# An antibody interface with a HicB family antitoxin

The target was a HicB family antitoxin from a type II toxin-antitoxin system of a Rubrobacteraceae bacterium. The site considered here spanned several strands and the neighbouring helices.

Target sequence: MANYKYRVEIAYSEQDEGYIARVPELGCSAWGESVEEAAREVQDSIEAHLQALRKLGRPIPDPHVVTSA

Starting antibody Fv: VH: QVQLVQSGAEVKKPGASVKVSCRASGYFIIVHPVHWVRQAPGQGLEWMGWSRSVSGRKNYTQKFQGRVTLTTDTSINTAYMELSRLRPDDTAVYYCARLGPFGDDTGEYAPWGQGTLVTVSS VL: QSVLTQPPSASGSPGQSVTISCTGTSNNNINSRRVSWYQHHPGKAPKLMIYEVSKRPSGVPDRFSGSKSGNTASLTVSGLQAEDEADYYCNSLGFAGGYVFGGGTKLTVL

Predicted structure:
Amino acid sequence: MANYKYRVEIAYSEQDEGYIARVPELGCSAWGESVEEAAREVQDSIEAHLQALRKLGRPIPDPHVVTSA
Amino acid sequence: QVQLVQSGAEVKKPGASVKVSCRASGYFIIVHPVHWVRQAPGQGLEWMGWSRSVSGRKNYTQKFQGRVTLTTDTSINTAYMELSRLRPDDTAVYYCARLGPFGDDTGEYAPWGQGTLVTVSS
Amino acid sequence: QSVLTQPPSASGSPGQSVTISCTGTSNNNINSRRVSWYQHHPGKAPKLMIYEVSKRPSGVPDRFSGSKSGNTASLTVSGLQAEDEADYYCNSLGFAGGYVFGGGTKLTVL
Repeated sequence: MANYKYRVEIAYSEQDEGYIARVPELGCSAWGESVEEAAREVQDSIEAHLQALRKLGRPIPDPHVVTSA
Repeated sequence: QVQLVQSGAEVKKPGASVKVSCRASGYFIIVHPVHWVRQAPGQGLEWMGWSRSVSGRKNYTQKFQGRVTLTTDTSINTAYMELSRLRPDDTAVYYCARLGPFGDDTGEYAPWGQGTLVTVSS
Repeated sequence: QSVLTQPPSASGSPGQSVTISCTGTSNNNINSRRVSWYQHHPGKAPKLMIYEVSKRPSGVPDRFSGSKSGNTASLTVSGLQAEDEADYYCNSLGFAGGYVFGGGTKLTVL
């Protein structure tokens, strides 16, 4: 399992009756019945999105990591 | 242009299996779940299941568990649905589709394949 | 049996409005769920008309509108035209990651 540094936002969706994990830097997301599942699924979505970008020859976005002042 | 193109019609005997292919163009199937839906003659649309190629995760309605196998070949951007132990009431048009959001899609663009008629008769 | 109930048929004259209902069950209600609507002309693939209850995809005329009140979603087709004659299906996601279609409504334009 690759360790990605992209921001992941997880929230419960009443409409989907589950958790949505979103990755704003890549524009991908995933769904899970639990926070743990959504987090796992979104790692797969990140990998899929990066593979698509590489196949298209497009730049891989740099993650915006958190820094403390 | 995003498209889903399916394999051609098939005629099968009861007890056989059928494997329907669904090739995507204009996007990569690894990015979105692939759904399978069928319509028997005179009936409505029936959702069968979905698969995600990256994770291998699948979800089938209980009616099809044990008989349906969903697979993908990402090297040729193609999804497959195999239905085993066919019965005459499996006669239907089978569609692959991108039905919209499963958390990673807006739901705005939802292409369907053209459909594959599977006829099961003795 | 479908967990989403639609009337089997609906009809209207050109220029009129028709509303098609889609109701969940007590055990599988759609109060908080997303609902989509598909138009299906025989011999063609189904087409998405409404998603997320009330949103229209690009290219769908604004005479198609969707709404939901409690456990019932509605598709309204105003200014009926001959090409609107088709089967219409509601669809809901969120059944443990699965989907359910309503039984379908045959819309006839008189």

All structures and outcomes were computed predictions, and none was tested experimentally. Binder residues carry the prefix H: (heavy chain) or L: (light chain), target residues carry none, and numbering is sequential along each chain. At each step, a script made substitutions in the parent sequence, the best design up to that point.

## The strand face and its acidic borders

Step 1 changed P to Y at position H:33 and D to F at position H:104. Neither old residue had assignable contacts, since the starting design could not be placed reliably on the target. The variant came out ahead in the prediction and became the parent. H:Y33 grazed W31, and H:F104 lay against S29 and A30. Aromatic rings probably suited this strand surface, although their separate contributions were unknown.

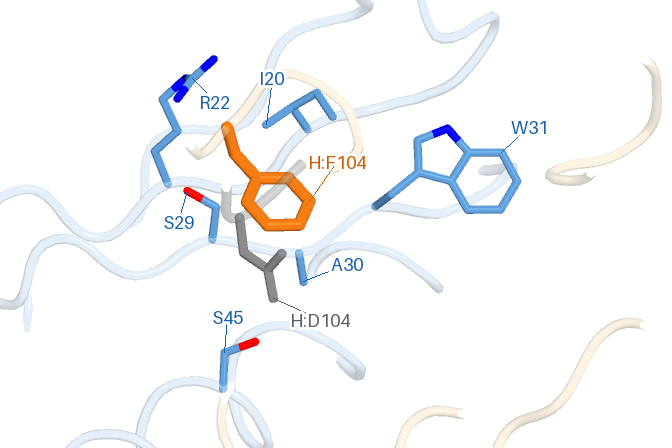
D to F at position H:104 near S29, A30 and W31, with the old side chain gray, the new one orange and target residues blue. Throughout, dashed lines are the polar contacts of just the one model drawn; the text goes by what most predictions agree on, which may be fewer bonds.

Step 2 combined F to P at position H:28, R to Y at H:57 and R to Q at L:34. H:F28 had covered A52, K55 and L56, while H:R57 had formed a salt bridge with E37 and touched E41. L:R34 had a hydrogen bond to Q15 and a salt bridge to D16, though it lay near the like-charged R22. The modelled interaction got weaker, and the parent was retained. No dependable pose remained, plausibly because a hydrophobic patch and favorable charge pairs were removed together.

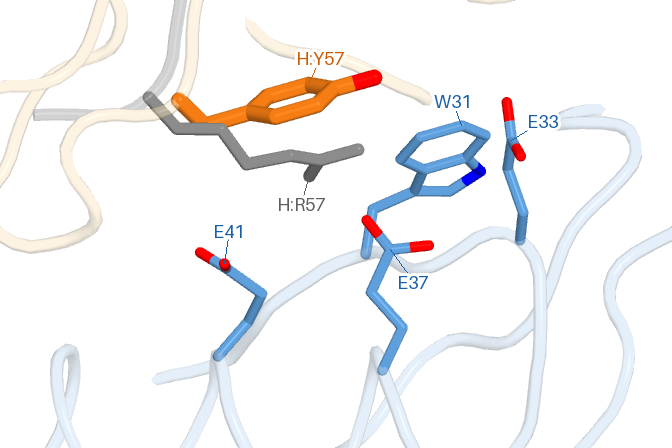
R to Y at position H:57, overlaid on the earlier pose near W31, E33, E37 and E41.

Step 3 introduced P to V at position H:101, which had no persistent contact, and G to R at L:97, which had brushed W31. The calculation favored the pair, and both were kept. H:V101 still lacked a steady partner, and L:R97 just reached E17. Meanwhile, L:S32 lost its contacts with E14 and Q15, and L:L93 left D16. Attraction between arginine and glutamate may have helped, but the contacts explained the gain poorly.

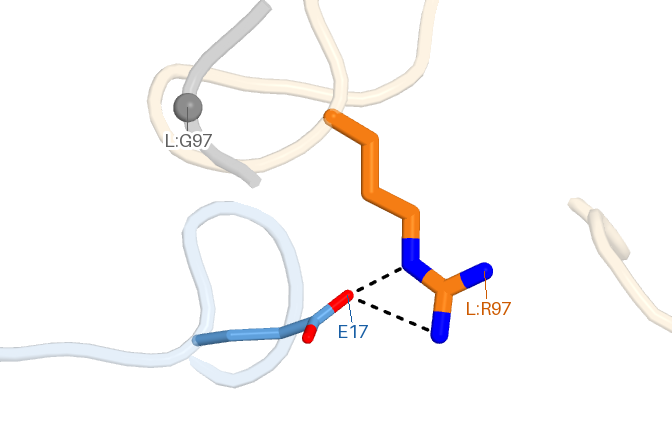
G to R at position L:97 beside E17, with the old binder overlaid on the new pose.

Step 4 changed F to I at position H:102, F to L at H:104 and R to K at L:33. The old residues had contacted D16, S29 and E17, respectively. Predicted binding was essentially unchanged, so the parent stood. H:I102 only skimmed D16, but H:L104 spread across I20, S29, A30 and W31, and L:K33 preserved the salt bridge to E17. Conserving hydrophobicity and charge apparently sufficed.

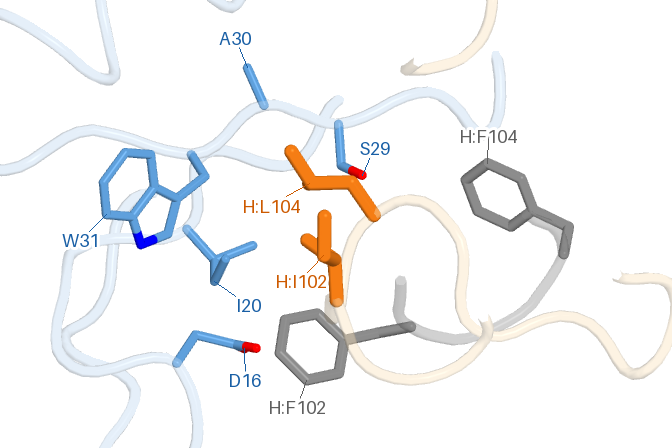
F to L at position H:104 and F to I at H:102, overlaid near D16, I20, S29, A30 and W31.

Step 5 made the substitutions H to F at position H:32, S to V at H:55 and F to G at H:104. H:H32 had no steady partner, H:S55 had hydrogen-bonded to E41, and H:F104 had rested on S29. This variant was predicted to bind more weakly and was dropped. In a shifted pose, H:F32 remained unengaged, H:V55 met D44 and H:G104 scarcely reached S29. Loss of the hydroxyl, the hydrophobic bulk or both could have been responsible.

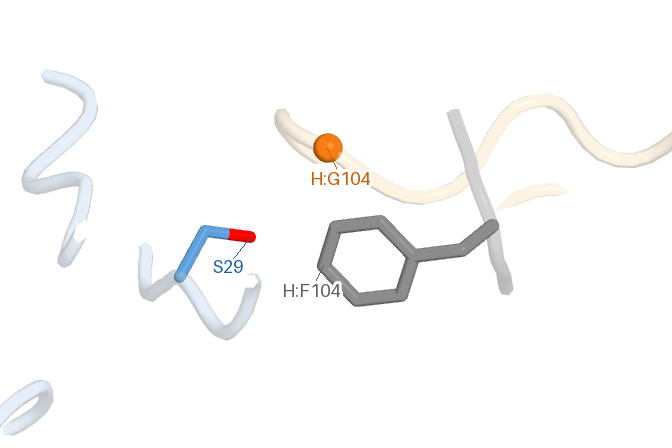
F to G at position H:104 beside S29, overlaid in the new pose.

## Where the strand meets the long helix

Step 6 changed V to L at position H:31, R to F at H:52 and V to P at H:54. H:V31 had touched A48, and H:V54 had touched D44 and A48. H:R52 had a salt bridge to E41 and hydrogen bonds to its backbone and to S45. The modelled interaction got stronger, and all three substitutions were carried forward. H:L31 reached H49 as well as A48, H:F52 settled on A30, and H:P54 fitted against D44, S45 and A48. Closer nonpolar packing seemingly outweighed the lost polar bonds, which must compete with water.

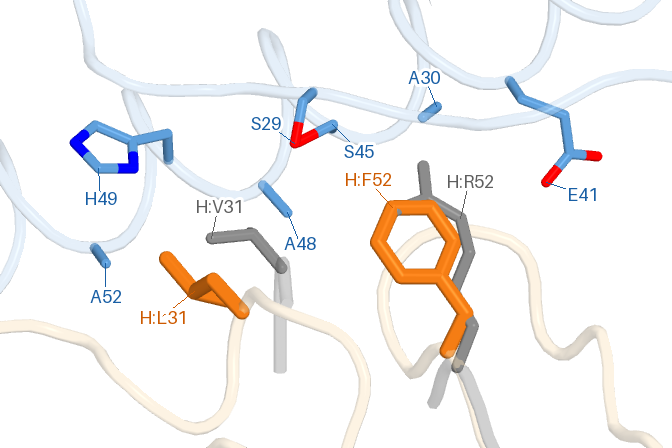
R to F at position H:52 and V to L at H:31, near A30, E41, S45, A48 and H49.

Step 7 paired F to L at position H:28, then lying on A52 and L56, with F to K at H:52, then on A30. The variant came out behind in the prediction and was discarded. H:L28 contacted Q51 and A52, while H:K52 only grazed E41. The H:L31 contact with H49 and the H:P54 contact with S45 disappeared, as did a hydrogen bond from H:Y33 to the W31 backbone. One or both rings may have helped seat these residues.

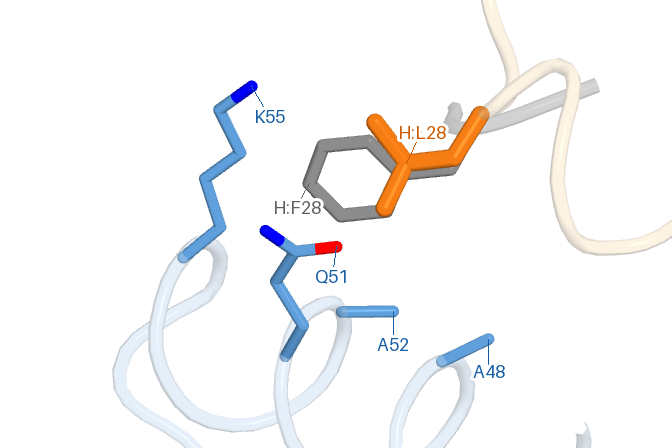
F to L at position H:28, overlaid in the new pose near A48, Q51, A52 and K55.

Step 8 changed F to Y at position H:52, the partner of A30, and G to K at L:98, which had no lasting contact. The calculation strongly disfavored this pair, leaving the parent in place. H:Y52 hydrogen-bonded to S45 instead of covering A30, and L:K98 found no partner. H:Y33 again lost its backbone bond, and H:P54 left S45. The added hydroxyl may have redirected the ring, although replacing glycine could also have strained the light-chain loop.

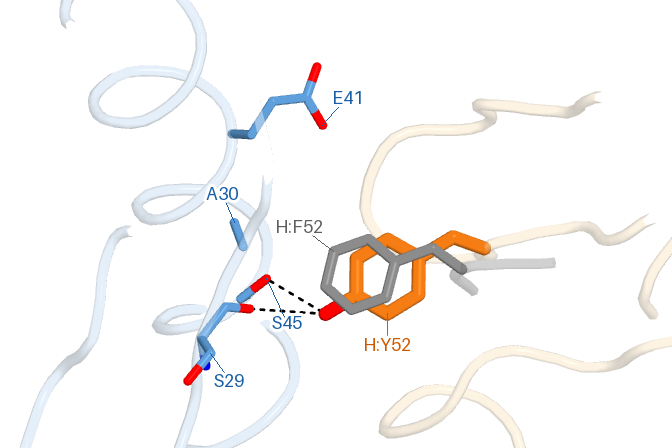
F to Y at position H:52 among S29, A30, E41 and S45.

Step 9 combined F to L at position H:28 with Y to T at H:33. The phenylalanine had covered A52 and L56, and the tyrosine had lain on A30 while bonding to the W31 backbone. Predicted binding was much weaker, and neither substitution was kept. H:L28 retained A52 and L56, whereas H:T33 made no steady contact. This pointed to threonine being too short to reach the strand, though its effect was not isolated.

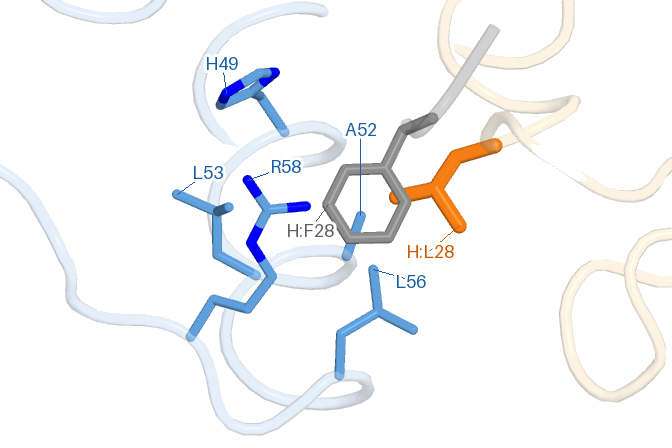
F to L at position H:28 near H49, A52, L53 and L56.

Step 10 introduced F to R at position H:52 and F to S at L:95. H:F52 had rested on A30, while L:F95 had lain against D16 and W31, with a backbone hydrogen bond to D16. The modelled interaction weakened, and the parent remained. H:R52 recovered its bonds to E41 and S45, but L:S95 disengaged, H:Y33 lost its bond to W31, and H:P54 lost S45. The restored polar bonds apparently could not replace the aromatic packing.

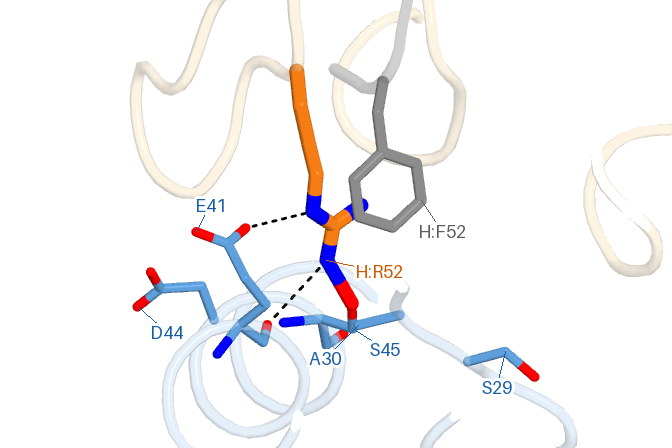
F to R at position H:52 near A30, E41, D44 and S45.

Step 11 changed Y to N at position H:27, which had no stable partner, and F to L at H:52, which had contacted A30. The variant fell far behind in the prediction and was set aside. The binder shifted, leaving H:N27 in marginal contact with K55 and H:L52 with E41. H:L31 lost H49, and H:P54 lost S45 and A48. Hydrophobicity alone may have been insufficient at H:52 without the flat ring.

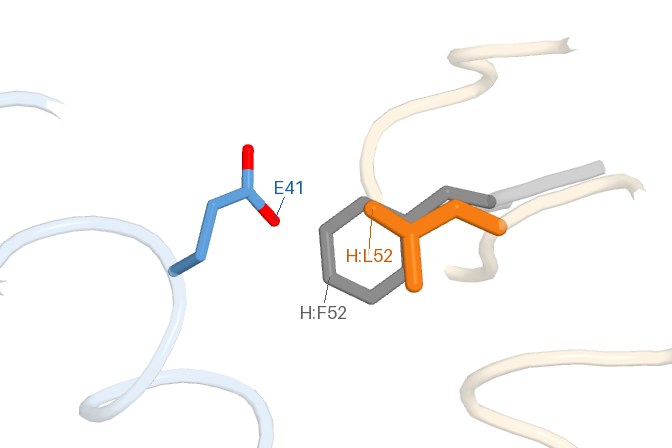
F to L at position H:52 beside E41, overlaid in the new pose.

## The surface around W31 and the surrounding loops

Step 12 made the substitutions P to V at position H:54 and A to S at L:96. The proline had touched D44, S45 and A48, and the alanine W31. The variant was predicted to bind far more weakly and was not retained. H:V54 kept only A48, and L:S96 had no steady contact. H:Y33 lost its bond to W31, H:R57 its packing there, and H:F52 its contact with A30. These scattered losses suggested that the rigid proline, the nonpolar alanine or both had supported the wider fit.

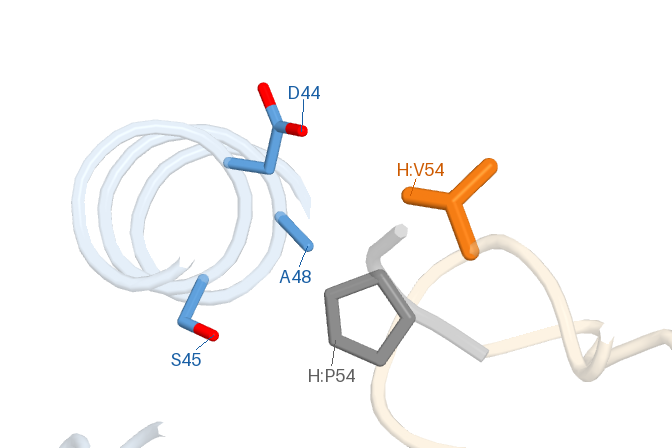
P to V at position H:54 beside D44, S45 and A48.

Step 13 paired F to R at position H:52 with A to G at L:96, replacing residues that had touched A30 and W31, respectively. The modelled interaction became much weaker, so the parent was kept. H:R52 again bonded to E41 and S45, H:P54 lost S45, and L:G96 was disengaged. As in step 10, arginine's polar bonds seemed a poor exchange for nonpolar contact with the strand.

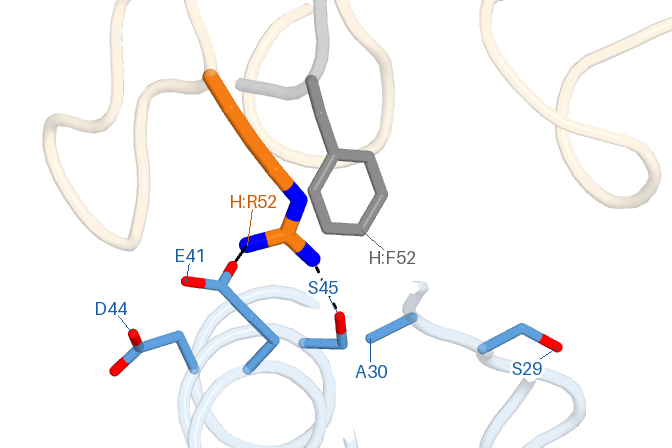
F to R at position H:52 with S29, A30, E41 and S45.

Step 14 changed L to V at position H:31, which had covered A48 and H49, and F to Y at L:95, which had engaged D16 and W31. The pair was disfavored by the calculation and dropped. H:V31 retained only H49 and H:R97's light-chain counterpart was not involved; rather, L:R97 gained a hydrogen bond to the E17 backbone while L:Y95 made no lasting contact. The shorter aliphatic chain or the more polar ring probably spoiled the fit.

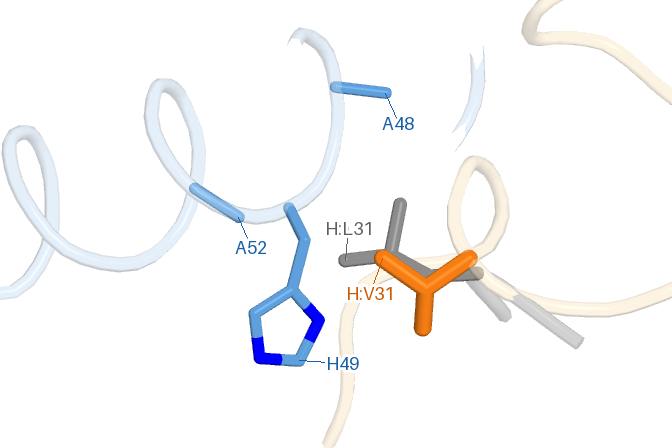
L to V at position H:31 near A48, H49 and A52.

Step 15 introduced G to Y at position H:107 and Y to L at H:109, both in the third heavy-chain loop and neither in steady contact with the target. The variant was predicted to bind more tightly and became the parent. Neither new residue engaged the target, but H:Y27 now lay against L56. An indirect effect on loop shape was possible, though the contacts did not establish one.

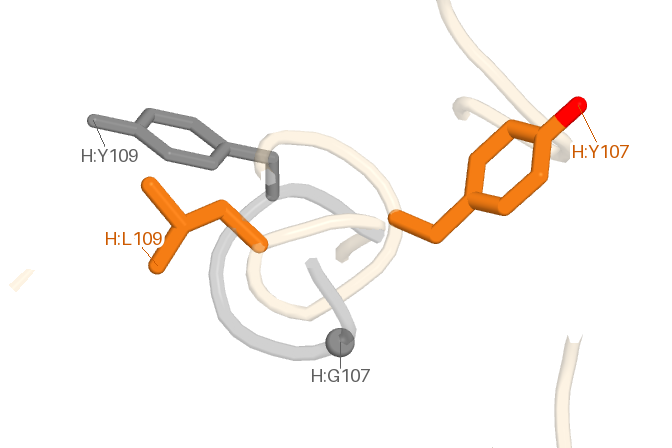
G to Y at position H:107 and Y to L at H:109, overlaid with no target residue near enough to draw.

Step 16 changed L to Y at position L:93 and A to K at L:96. L:L93 had a backbone hydrogen bond to Q15, and L:A96 by then rested on E17. The variant came out behind in the prediction and was discarded. L:Y93 only brushed Q15 and D16, while L:K96 contacted E17 and W31 and formed a salt bridge with E33. Across the interface, H:Y27 lost L56, and H:F28 lost H49 and L53. The local gains may have come at the expense of packing on the helix.

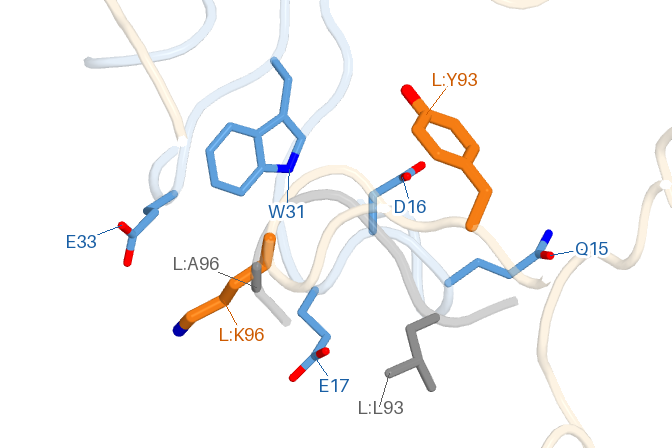
A to K at position L:96 and L to Y at L:93, near Q15, D16, E17, W31 and E33.

Step 17 combined S to D at position L:32, F to A at L:95 and A to K at L:96. L:S32 had been unengaged, L:F95 had held D16 and W31, and L:A96 had touched E17. The calculation strongly disfavored the variant, and the parent stood. L:D32 grazed Q15, while L:A95 and L:K96 had no steady partners. L:L93 gained D16 and L:R97 gained W31, but L:L93 and L:R33 lost Q15, and H:Y33 lost A30. Removing the ring probably unseated the loop, and aspartate may have been ill suited to this acidic region.

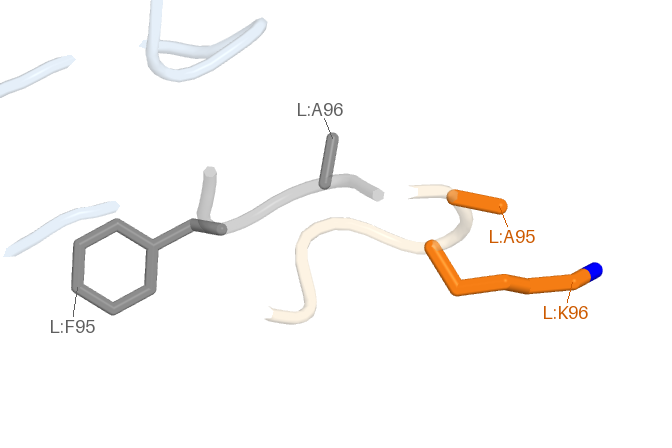
F to A at position L:95 and A to K at L:96, overlaid with no target residue near enough to draw.

## The interface as a whole

The best design was the one from step 15, which came out far ahead of the start in the prediction and had a confidently modelled interface. It had acquired H:L31, H:Y33, H:F52, H:P54, H:V101, H:F104, H:Y107, H:L109 and L:R97.

Final sequence: VH: QVQLVQSGAEVKKPGASVKVSCRASGYFIILHYVHWVRQAPGQGLEWMGWSFSPSGRKNYTQKFQGRVTLTTDTSINTAYMELSRLRPDDTAVYYCARLGVFGFDTYELAPWGQGTLVTVSS VL: QSVLTQPPSASGSPGQSVTISCTGTSNNNINSRRVSWYQHHPGKAPKLMIYEVSKRPSGVPDRFSGSKSGNTASLTVSGLQAEDEADYYCNSLGFARGYVFGGGTKLTVL

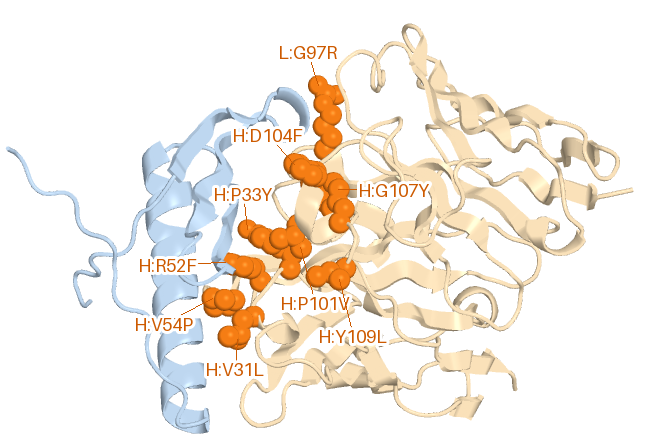
The final complex, with the target pale blue, the binder pale orange and side chains that differ from the start as orange spheres.

The predictions favored a nonpolar centre, although no substitution was tested alone. On the strand, they favored tyrosine at H:33, which bonded to the W31 backbone, phenylalanine at H:52 against A30, and phenylalanine at L:95 against D16 and W31. Along the helix from D44 to L56, they favored proline at H:54, leucine at H:31 and aromatic rings at H:27 and H:28. A small alanine suited L:96. Either phenylalanine or leucine appeared acceptable at H:104, although that position was not among the final contacts.

Around this centre, the favored design met acidic residues with complementary groups. L:R34 paired with D16, and L:R33 and L:R97 with E17, with lysine apparently tolerated at L:33. H:S55 hydrogen-bonded to E41, while H:R57 lay against E41 and bonded to the W31 backbone.

The calculation disfavored variants that removed the rings at H:28, H:33, H:52 or L:95, added a hydroxyl to the phenylalanines at H:52 or L:95, or replaced H:P54 or L:A96. It also disfavored those that gained a salt bridge or hydrogen bond while giving up packing on the strand or helix.